A phenylalanine on the last helix of the transcriptional repressor NrdR lay at the centre of the site studied here. Other nonpolar side chains surrounded it, with a serine-bearing loop nearby and charged residues farther out. The binder was a 76-residue miniprotein that laid two helices against this surface.

Target sequence: MNCPYCAHTETRVVDKRESEDESTRRRRECTSCVKRFTTYERVESLDMTVVKRNGAKEPFMREKILMGMKRACEKRPITDAEIEEAVDSVERVLRRRKSTEVKSTDIGDLVLRKLKALDEVAYIRFASVYQSFESAKAFAKEVAALKI

Starting binder: SEEERRELREFVERRRASLKKQKKEIRALREMIAAARRAGRAGRGRARRLEEFLRAYMEFVEANRRDREEALRRLQ

All structures and outcomes described here came from a predictive model, not from measurement, and real binding may differ. Each step made a pair of edits to the parent sequence, meaning the best binder up to that point.

## Step 1: Lys21 and Ala63

The first edits were p.Lys21Glu and p.Ala63Asp. Binder Lys21 had hydrogen-bonded to target Ser132, while Ala63 grazed target Arg71. The pair was predicted to diminish binding. Glu21 found no steady partner, Asp63 sat near target Glu74, and binder Tyr57 lost touch with target Arg125. The missing hydrogen bond and the repulsion between carboxylates may both have contributed.

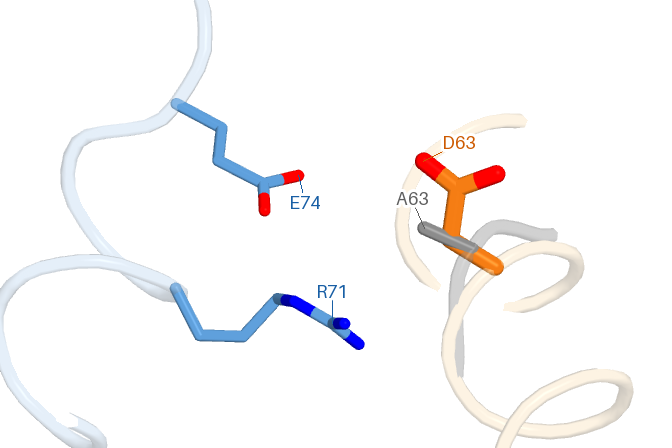
The p.Ala63Asp edit beside target Arg71 and Glu74, with the old side chain gray, the new one orange and target residues blue. Here and below, any dashes link polar atoms that lie close in one sampled model; the text goes by what most predictions agree on, which may be fewer bonds.

## Step 2: Glu25 and Ala63

Binder Glu25, which rested on target Phe139, underwent p.Glu25Pro, and p.Ala63Gly trimmed the residue beside target Arg71. Predicted binding was essentially unchanged. Pro25 met target Ser128 and Phe139, while Gly63 brushed Arg71 and Glu74. Binder Lys21 gained contact with target Val129, but Gln22, Leu29 and Met32 shed contacts, so gains and losses perhaps cancelled. The parent sequence was kept.

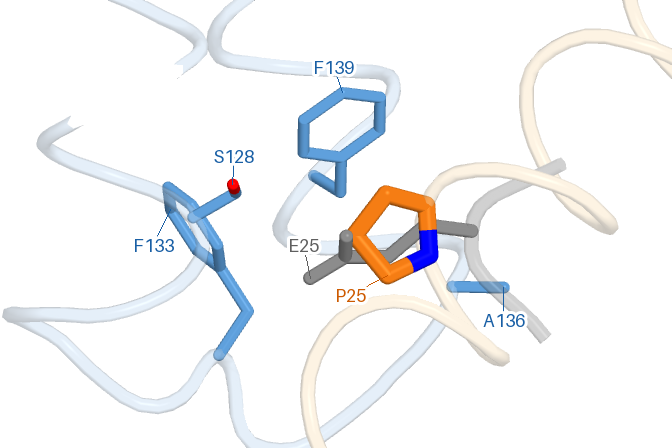
The p.Glu25Pro edit with target Ser128, Phe133, Ala136 and Phe139.

## Step 3: Glu10 and Ser18

Next came p.Glu10Gln and p.Ser18Arg, at binder residues that only skimmed the target: Glu10 at Lys52, and Ser18 at Ser128 and Val129. The variant performed about as well as its parent in silico and was not adopted. Gln10 had no steady contact, Arg18 lay against target Val129, and binder Gln22 lost its hydrogen bond to target Ser128. Both edited positions seemed to have some latitude.

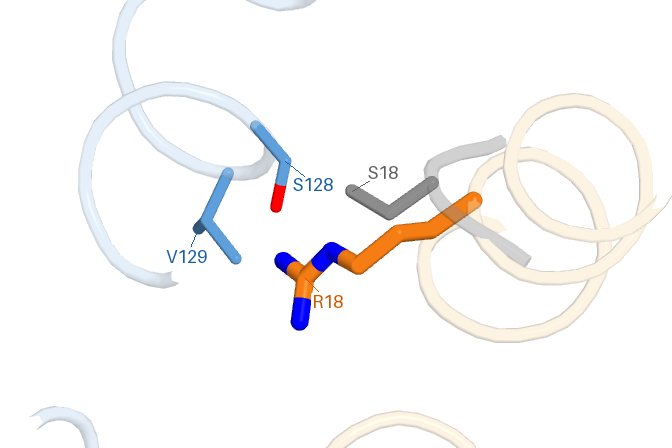
The p.Ser18Arg edit with target Ser128 and Val129.

## Step 4: Glu25 and Phe60

The edit p.Glu25His replaced the binder residue lying on target Phe139, and p.Phe60Gln removed a ring set against target Arg71, Arg125 and Val129. Together they were predicted to impair binding severely. His25 reached target Phe133 as well as Phe139, while Gln60 kept the arginines but lost Val129. A polar amide probably covered the valine and the arginine stems less well than a phenyl ring, though His25 could have shared the blame.

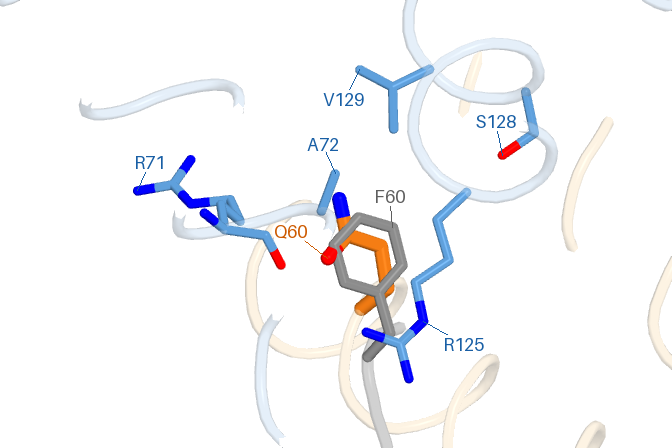
The p.Phe60Gln edit amid target Arg71, Ala72, Arg125, Ser128 and Val129.

## Step 5: Arg49 and Ala56

This step combined p.Arg49Tyr with p.Ala56Val. Binder Arg49 had leaned on target Ile148 and hydrogen-bonded to its backbone, and the backbone of Ala56 had bonded to target Arg125. The variant underperformed badly in silico, and the model could not place it reliably. Tyrosine may have been too rigid to replace arginine at the target's tail, or the branched valine may have crowded a close approach.

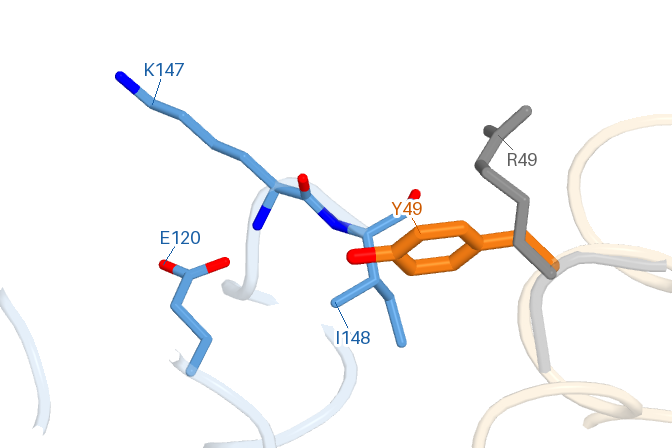
The p.Arg49Tyr edit, laid onto the earlier design's pose, near target Glu120, Lys147 and Ile148.

## Step 6: Leu29 and Phe53

Binder Leu29 touched target Phe139 and Val143, and Phe53 nestled among target Val121, Ile124, Val143 and Ile148. The edits p.Leu29Gln and p.Phe53His were predicted to diminish binding sharply. No trustworthy complex emerged. Both put polar groups against a greasy patch, where they would presumably give up water without finding hydrogen-bond partners.

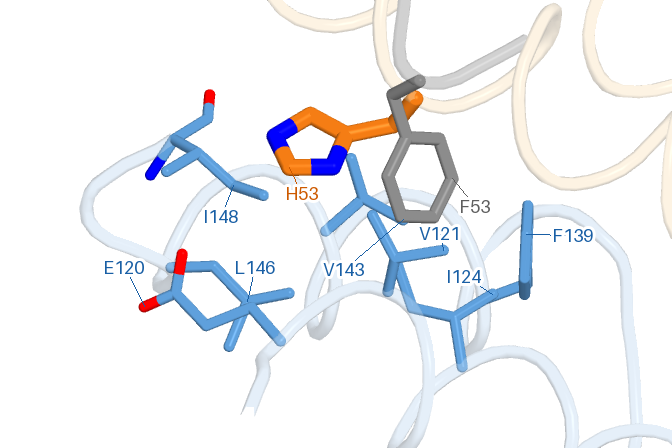
The p.Phe53His edit with target Val121, Ile124, Phe139, Val143 and Ile148.

## Step 7: Ser18 and Asp67

The edit p.Ser18Pro changed a binder residue in light contact with target Ser128 and Val129, and p.Asp67Leu replaced the salt-bridge partner of target Arg71. This variant underperformed in silico. Pro18 settled against Ser128 and Val129, but Leu67 held no steady contact. Binder Phe60 also left Arg71, and Tyr57 lost its bond to Ser128. Losing the charge pair, perhaps with helix strain from proline, apparently outweighed new contacts by binder Phe11, Arg14 and Arg15.

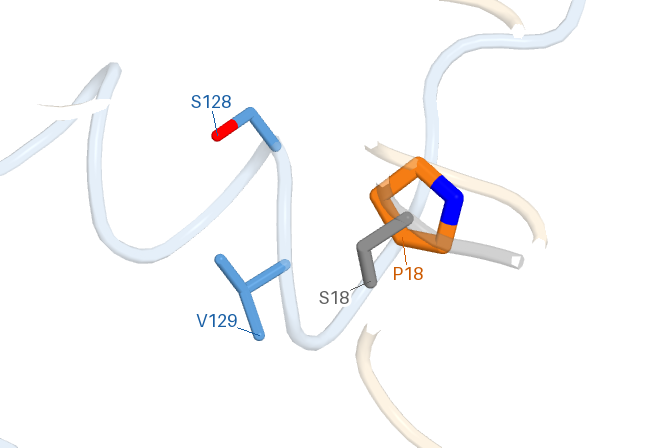
The p.Ser18Pro edit next to target Ser128 and Val129.

## Step 8: Leu50 and Phe53

Binder Leu50 grazed target Val143 and Ile148, beside Phe53 in the nonpolar patch. Shrinking both, through p.Leu50Ala and p.Phe53Ile, was predicted to impair binding. Ala50 made no lasting contact, and Ile53 retained target Val143 and Ile148 but no longer reached Val121 or Ile124. Nonpolar character alone seemed insufficient where the aromatic ring had spanned the patch.

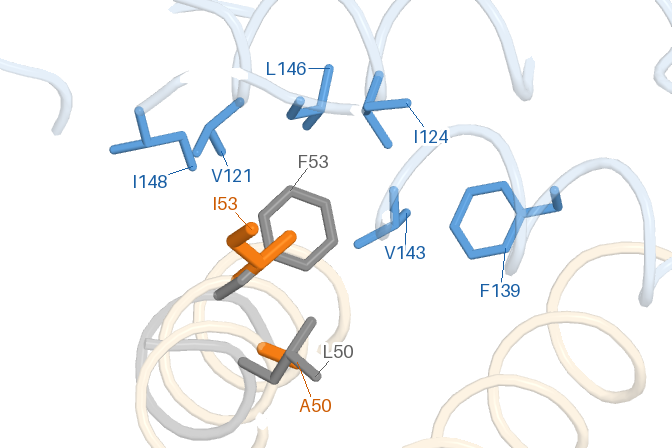
The p.Phe53Ile and p.Leu50Ala edits with target Val121, Ile124, Val143 and Ile148.

## Step 9: Leu50 and Phe60

Here p.Leu50Met, at the fringe of target Val143 and Ile148, accompanied p.Phe60Gln, which again removed the ring from target Arg71, Arg125 and Val129. A steep fall in binding was predicted, and the binder's position became uncertain. Gln60 had now featured in heavy losses with different partners, which cast suspicion on it without isolating it.

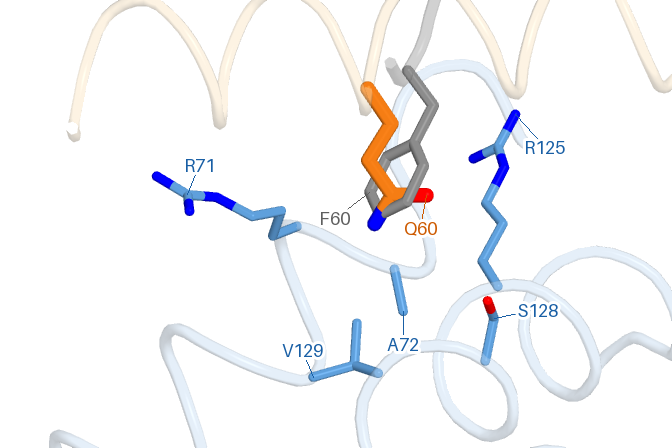
The p.Phe60Gln edit shown with target Arg71, Arg125 and Val129.

## Step 10: Leu29 and Leu50

The edits p.Leu29Ala and p.Leu50Lys replaced binder leucines, the first lying on target Phe139 and Val143, the second just reaching Val143 and Ile148. In silico the variant fell far short of its parent, with no dependable binding geometry. Alanine probably left a gap over Phe139, while lysine brought a charge to the edge of the nonpolar surface.

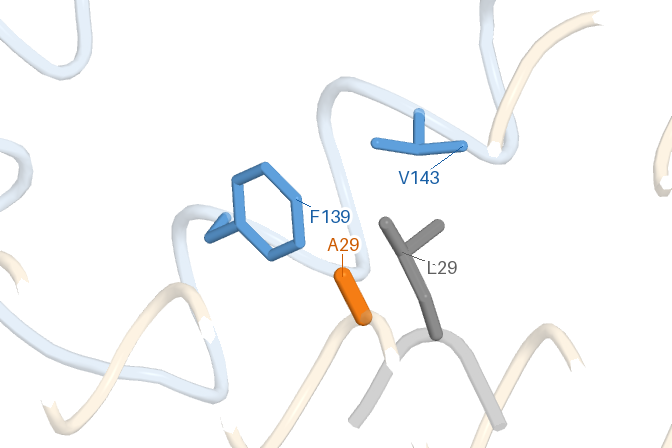
The p.Leu29Ala edit opposite target Phe139 and Val143.

## Step 11: Glu25 and Ala63

The binder positions facing target Phe139 and skimming target Arg71 received p.Glu25Arg and p.Ala63Pro, respectively. These were predicted to impair binding greatly, and the model settled on no credible arrangement. Proline may have distorted the second helix near Arg71, although step 2 had tolerated one in the first. Arginine may also have suited the aromatic surface poorly.

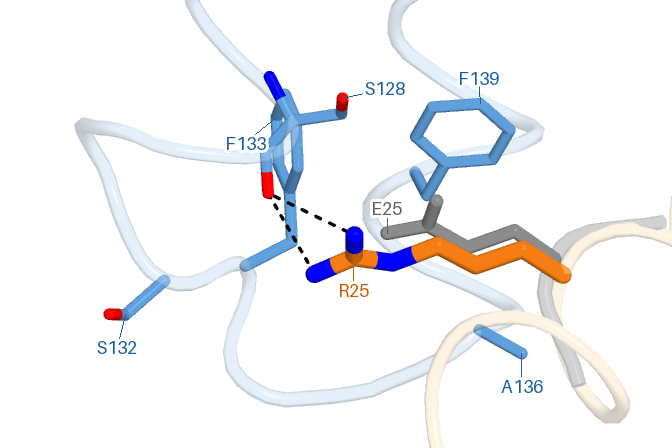
The p.Glu25Arg edit near target Ser128, Ser132, Phe133 and Phe139.

## Step 12: Ala28 and Phe53

Binder Ala28, barely within reach of target Ala136 and Ala140, was enlarged by p.Ala28Trp, while p.Phe53Ile again took the ring away from target Val121 and Ile124. The result underperformed by a wide margin in silico and could not be positioned with confidence. Since Ile53 had still allowed a modelled complex in step 8, the bulky indole plausibly added a clash with the target helix.

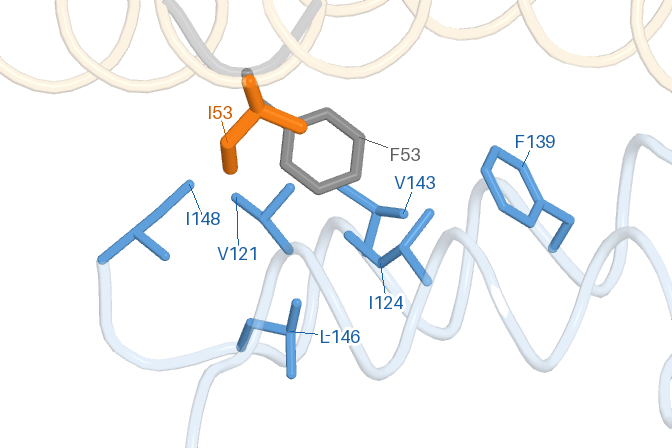
The p.Phe53Ile edit facing target Val121, Ile124, Phe139 and Val143.

## Step 13: Arg49 and Phe53

The edit p.Arg49Ile removed the binder's hydrogen-bond donor to target Ile148, and p.Phe53Asp replaced the ring among target Val121, Ile124, Val143 and Ile148. Binding was predicted to diminish drastically. The complex was too uncertain for contacts to be read, but burying a carboxylate among hydrocarbon side chains is costly, and isoleucine's side chain cannot bond to a backbone.

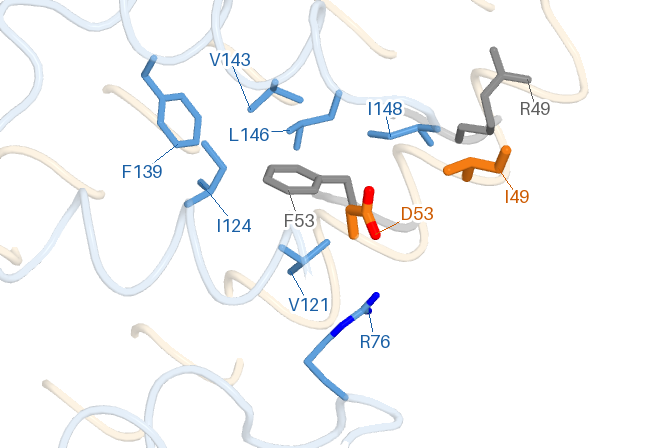
The p.Phe53Asp and p.Arg49Ile edits with target Val121, Ile124, Val143 and Ile148.

## Step 14: Leu50 and Asp67

Binder Leu50, loosely touching target Val143 and Ile148, underwent p.Leu50Ile, and p.Asp67Lys reversed the charge paired with target Arg71. The variant underperformed heavily in silico. Ile50 met target Ala144 and Lys67 bridged to target Glu74, while binder Gln22 and Arg49 lost hydrogen bonds. The new salt bridge may have been a poor substitute for the old, but the contacts did not fully explain so large a drop.

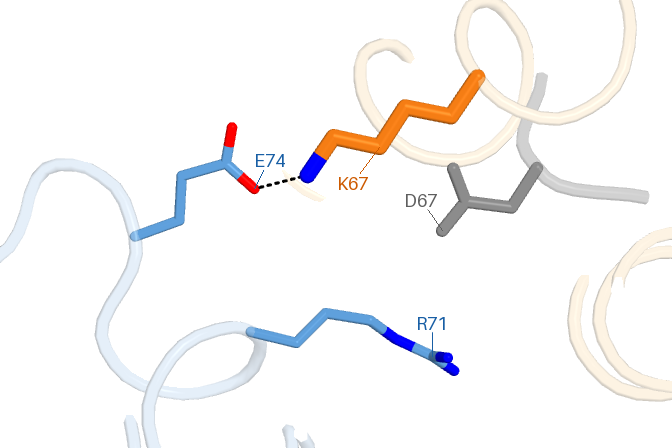
The p.Asp67Lys edit with target Arg71 and Glu74.

## Step 15: Gln22 and Glu25

The edit p.Gln22Asn shortened a binder side chain hydrogen-bonded to target Ser128, and p.Glu25Tyr replaced the acid on target Phe139. The pair was predicted to boost binding and became the new parent sequence. Asn22 bonded to the backbone of Ser128, and Tyr25 spread across target Ser128, Phe133, Ala136 and Phe139. A large, uncharged ring probably suited this aromatic corner, although the share owed to Asn22 was unknown.

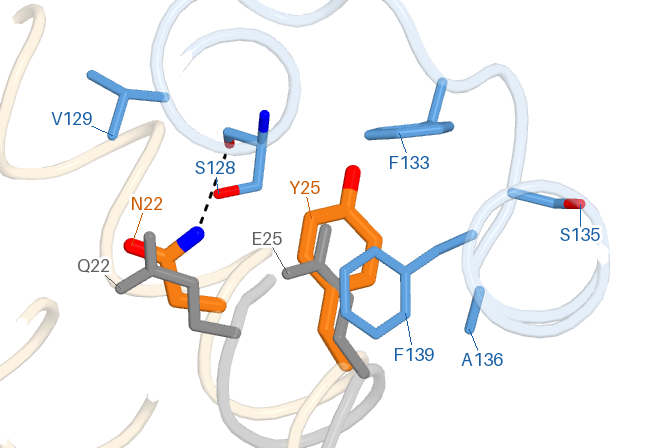
The p.Glu25Tyr and p.Gln22Asn edits with target Ser128, Phe133, Ala136 and Phe139.

## Step 16: Glu10 and Lys21

In the new parent, binder Glu10 formed a salt bridge with target Lys52 while lying near Glu58, and Lys21 had no steady partner. The edits p.Glu10Lys and p.Lys21Pro were predicted to impair binding markedly. Neither new residue held a contact, and binder Ala63 lost a backbone bond to target Arg71. Neutralizing position 10 had been tolerated in step 3, so charge reversal or proline-induced strain seemed likelier causes than the lost bridge alone.

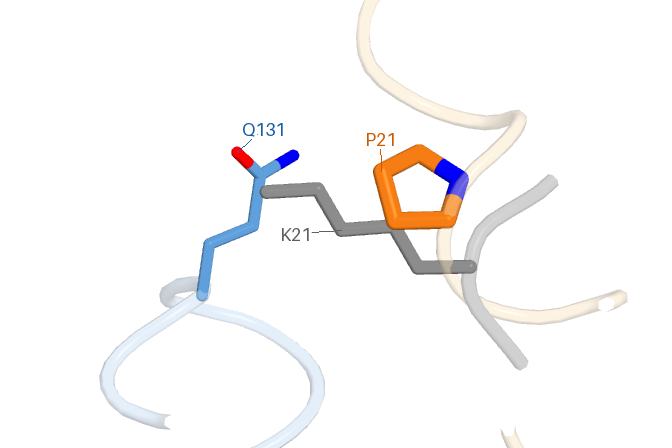
The p.Lys21Pro edit near target Gln131.

## Step 17: Arg14 and Lys21

The edit p.Arg14Gln removed a binder charge close to the like-charged target Lys52, and p.Lys21Arg lengthened a side chain that lacked a regular partner. This variant outperformed its parent in silico and replaced it. Gln14 and Arg21 both hydrogen-bonded to the backbone of target Val129, and binder Arg15 no longer sat close to target Arg71. Less repulsion and better backbone bonding probably acted together.

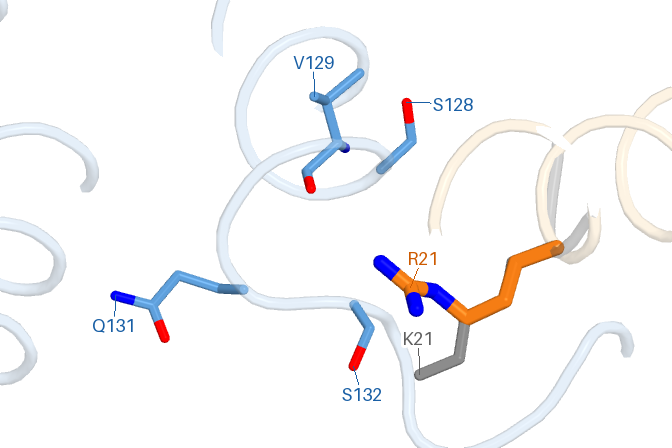
The p.Lys21Arg edit with target Ser128, Val129, Gln131 and Ser132.

## Step 18: Arg46 and Arg49

Binder Arg46 by now only brushed target Ala144, while Arg49 still lay on target Ile148 and bonded to its backbone. Introducing p.Arg46Leu and p.Arg49Lys was predicted to improve binding, and both were carried forward. Leu46 rested on Ala144, and Lys49 bonded to the backbones of target Ala144 and Leu146 while touching Ile148. Lysine plausibly capped the exposed carbonyls at the helix end as leucine added nonpolar cover, offsetting contacts lost by binder Met32 and Phe53.

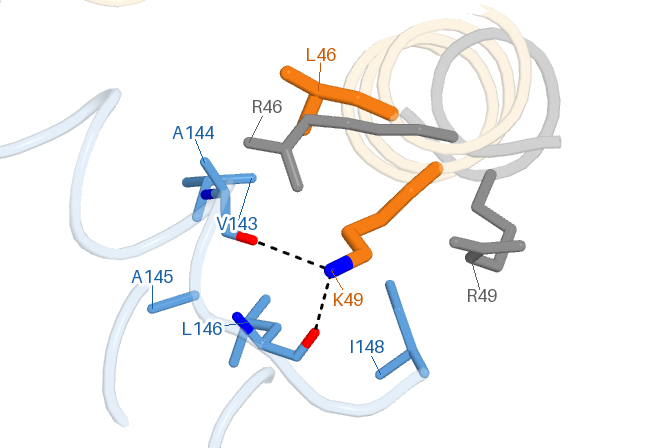
The p.Arg49Lys and p.Arg46Leu edits with target Ala144, Leu146 and Ile148.

## Step 19: Lys49 and Tyr57

The edit p.Lys49Leu removed the binder amine bonded to target Ala144 and Leu146. Alongside it, p.Tyr57Ser removed a ring that lay against target Ser128 and Phe139 and hydrogen-bonded to Ser128. A large loss of binding was predicted, with no reliable placement of the binder. Leucine could not cap the helix, and serine was probably too short to fill the tyrosine's space.

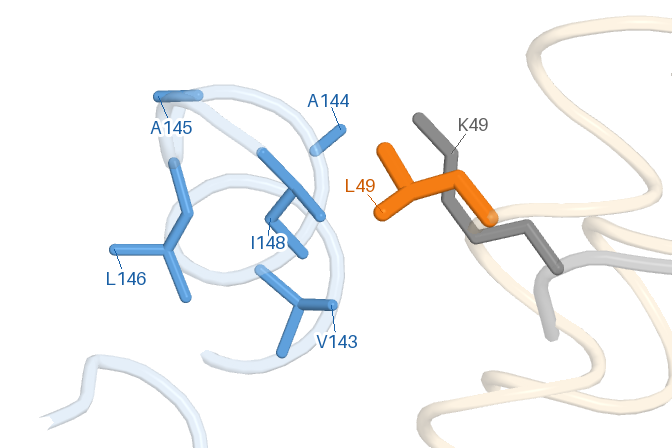
The p.Lys49Leu edit near target Val143, Ala144, Leu146 and Ile148.

## The resulting binder

The best design came from step 18 and carried p.Arg14Gln, p.Lys21Arg, p.Gln22Asn, p.Glu25Tyr, p.Arg46Leu and p.Arg49Lys. It far outperformed the starting binder in silico, with a confidently modelled interface.

Final binder: SEEERRELREFVEQRRASLKRNKKYIRALREMIAAARRAGRAGRGLARKLEEFLRAYMEFVEANRRDREEALRRLQ

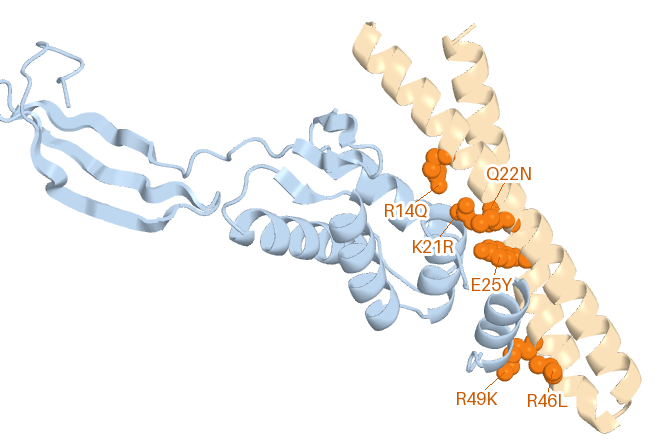
The whole final complex, with the target pale blue, the binder pale orange and the side chains that differ from the start as orange spheres.

## What the target asked of a binder

The predictions favored broad nonpolar cover around target Phe139, supplied by binder Tyr25, Leu29, Phe53 and Tyr57, with Leu46 and Leu50 toward target Ala144. They also favored an aromatic ring at binder position 60, against target Arg71, Arg125 and Val129, and a small residue at position 28. Because edits came in pairs, each of these preferences remained an inference.

Around that core, the model preferred hydrogen-bond donors aimed at the target's backbone: binder Gln14, Arg21 and Asn22 along target Ser128 to Gln131, and Lys49 at the end of the last helix. Acidic residues complemented the basic rim, notably binder Asp67 opposite target Arg71 and, less critically, Glu10 opposite target Lys52.

The predictions argued against smaller or polar replacements at binder positions 29, 53, 57 and 60, aromatic or aliphatic residues at 49, and charge reversal at 10, 21 or 67. Helical prolines, tolerated only at position 25, otherwise accompanied weaker predicted binding.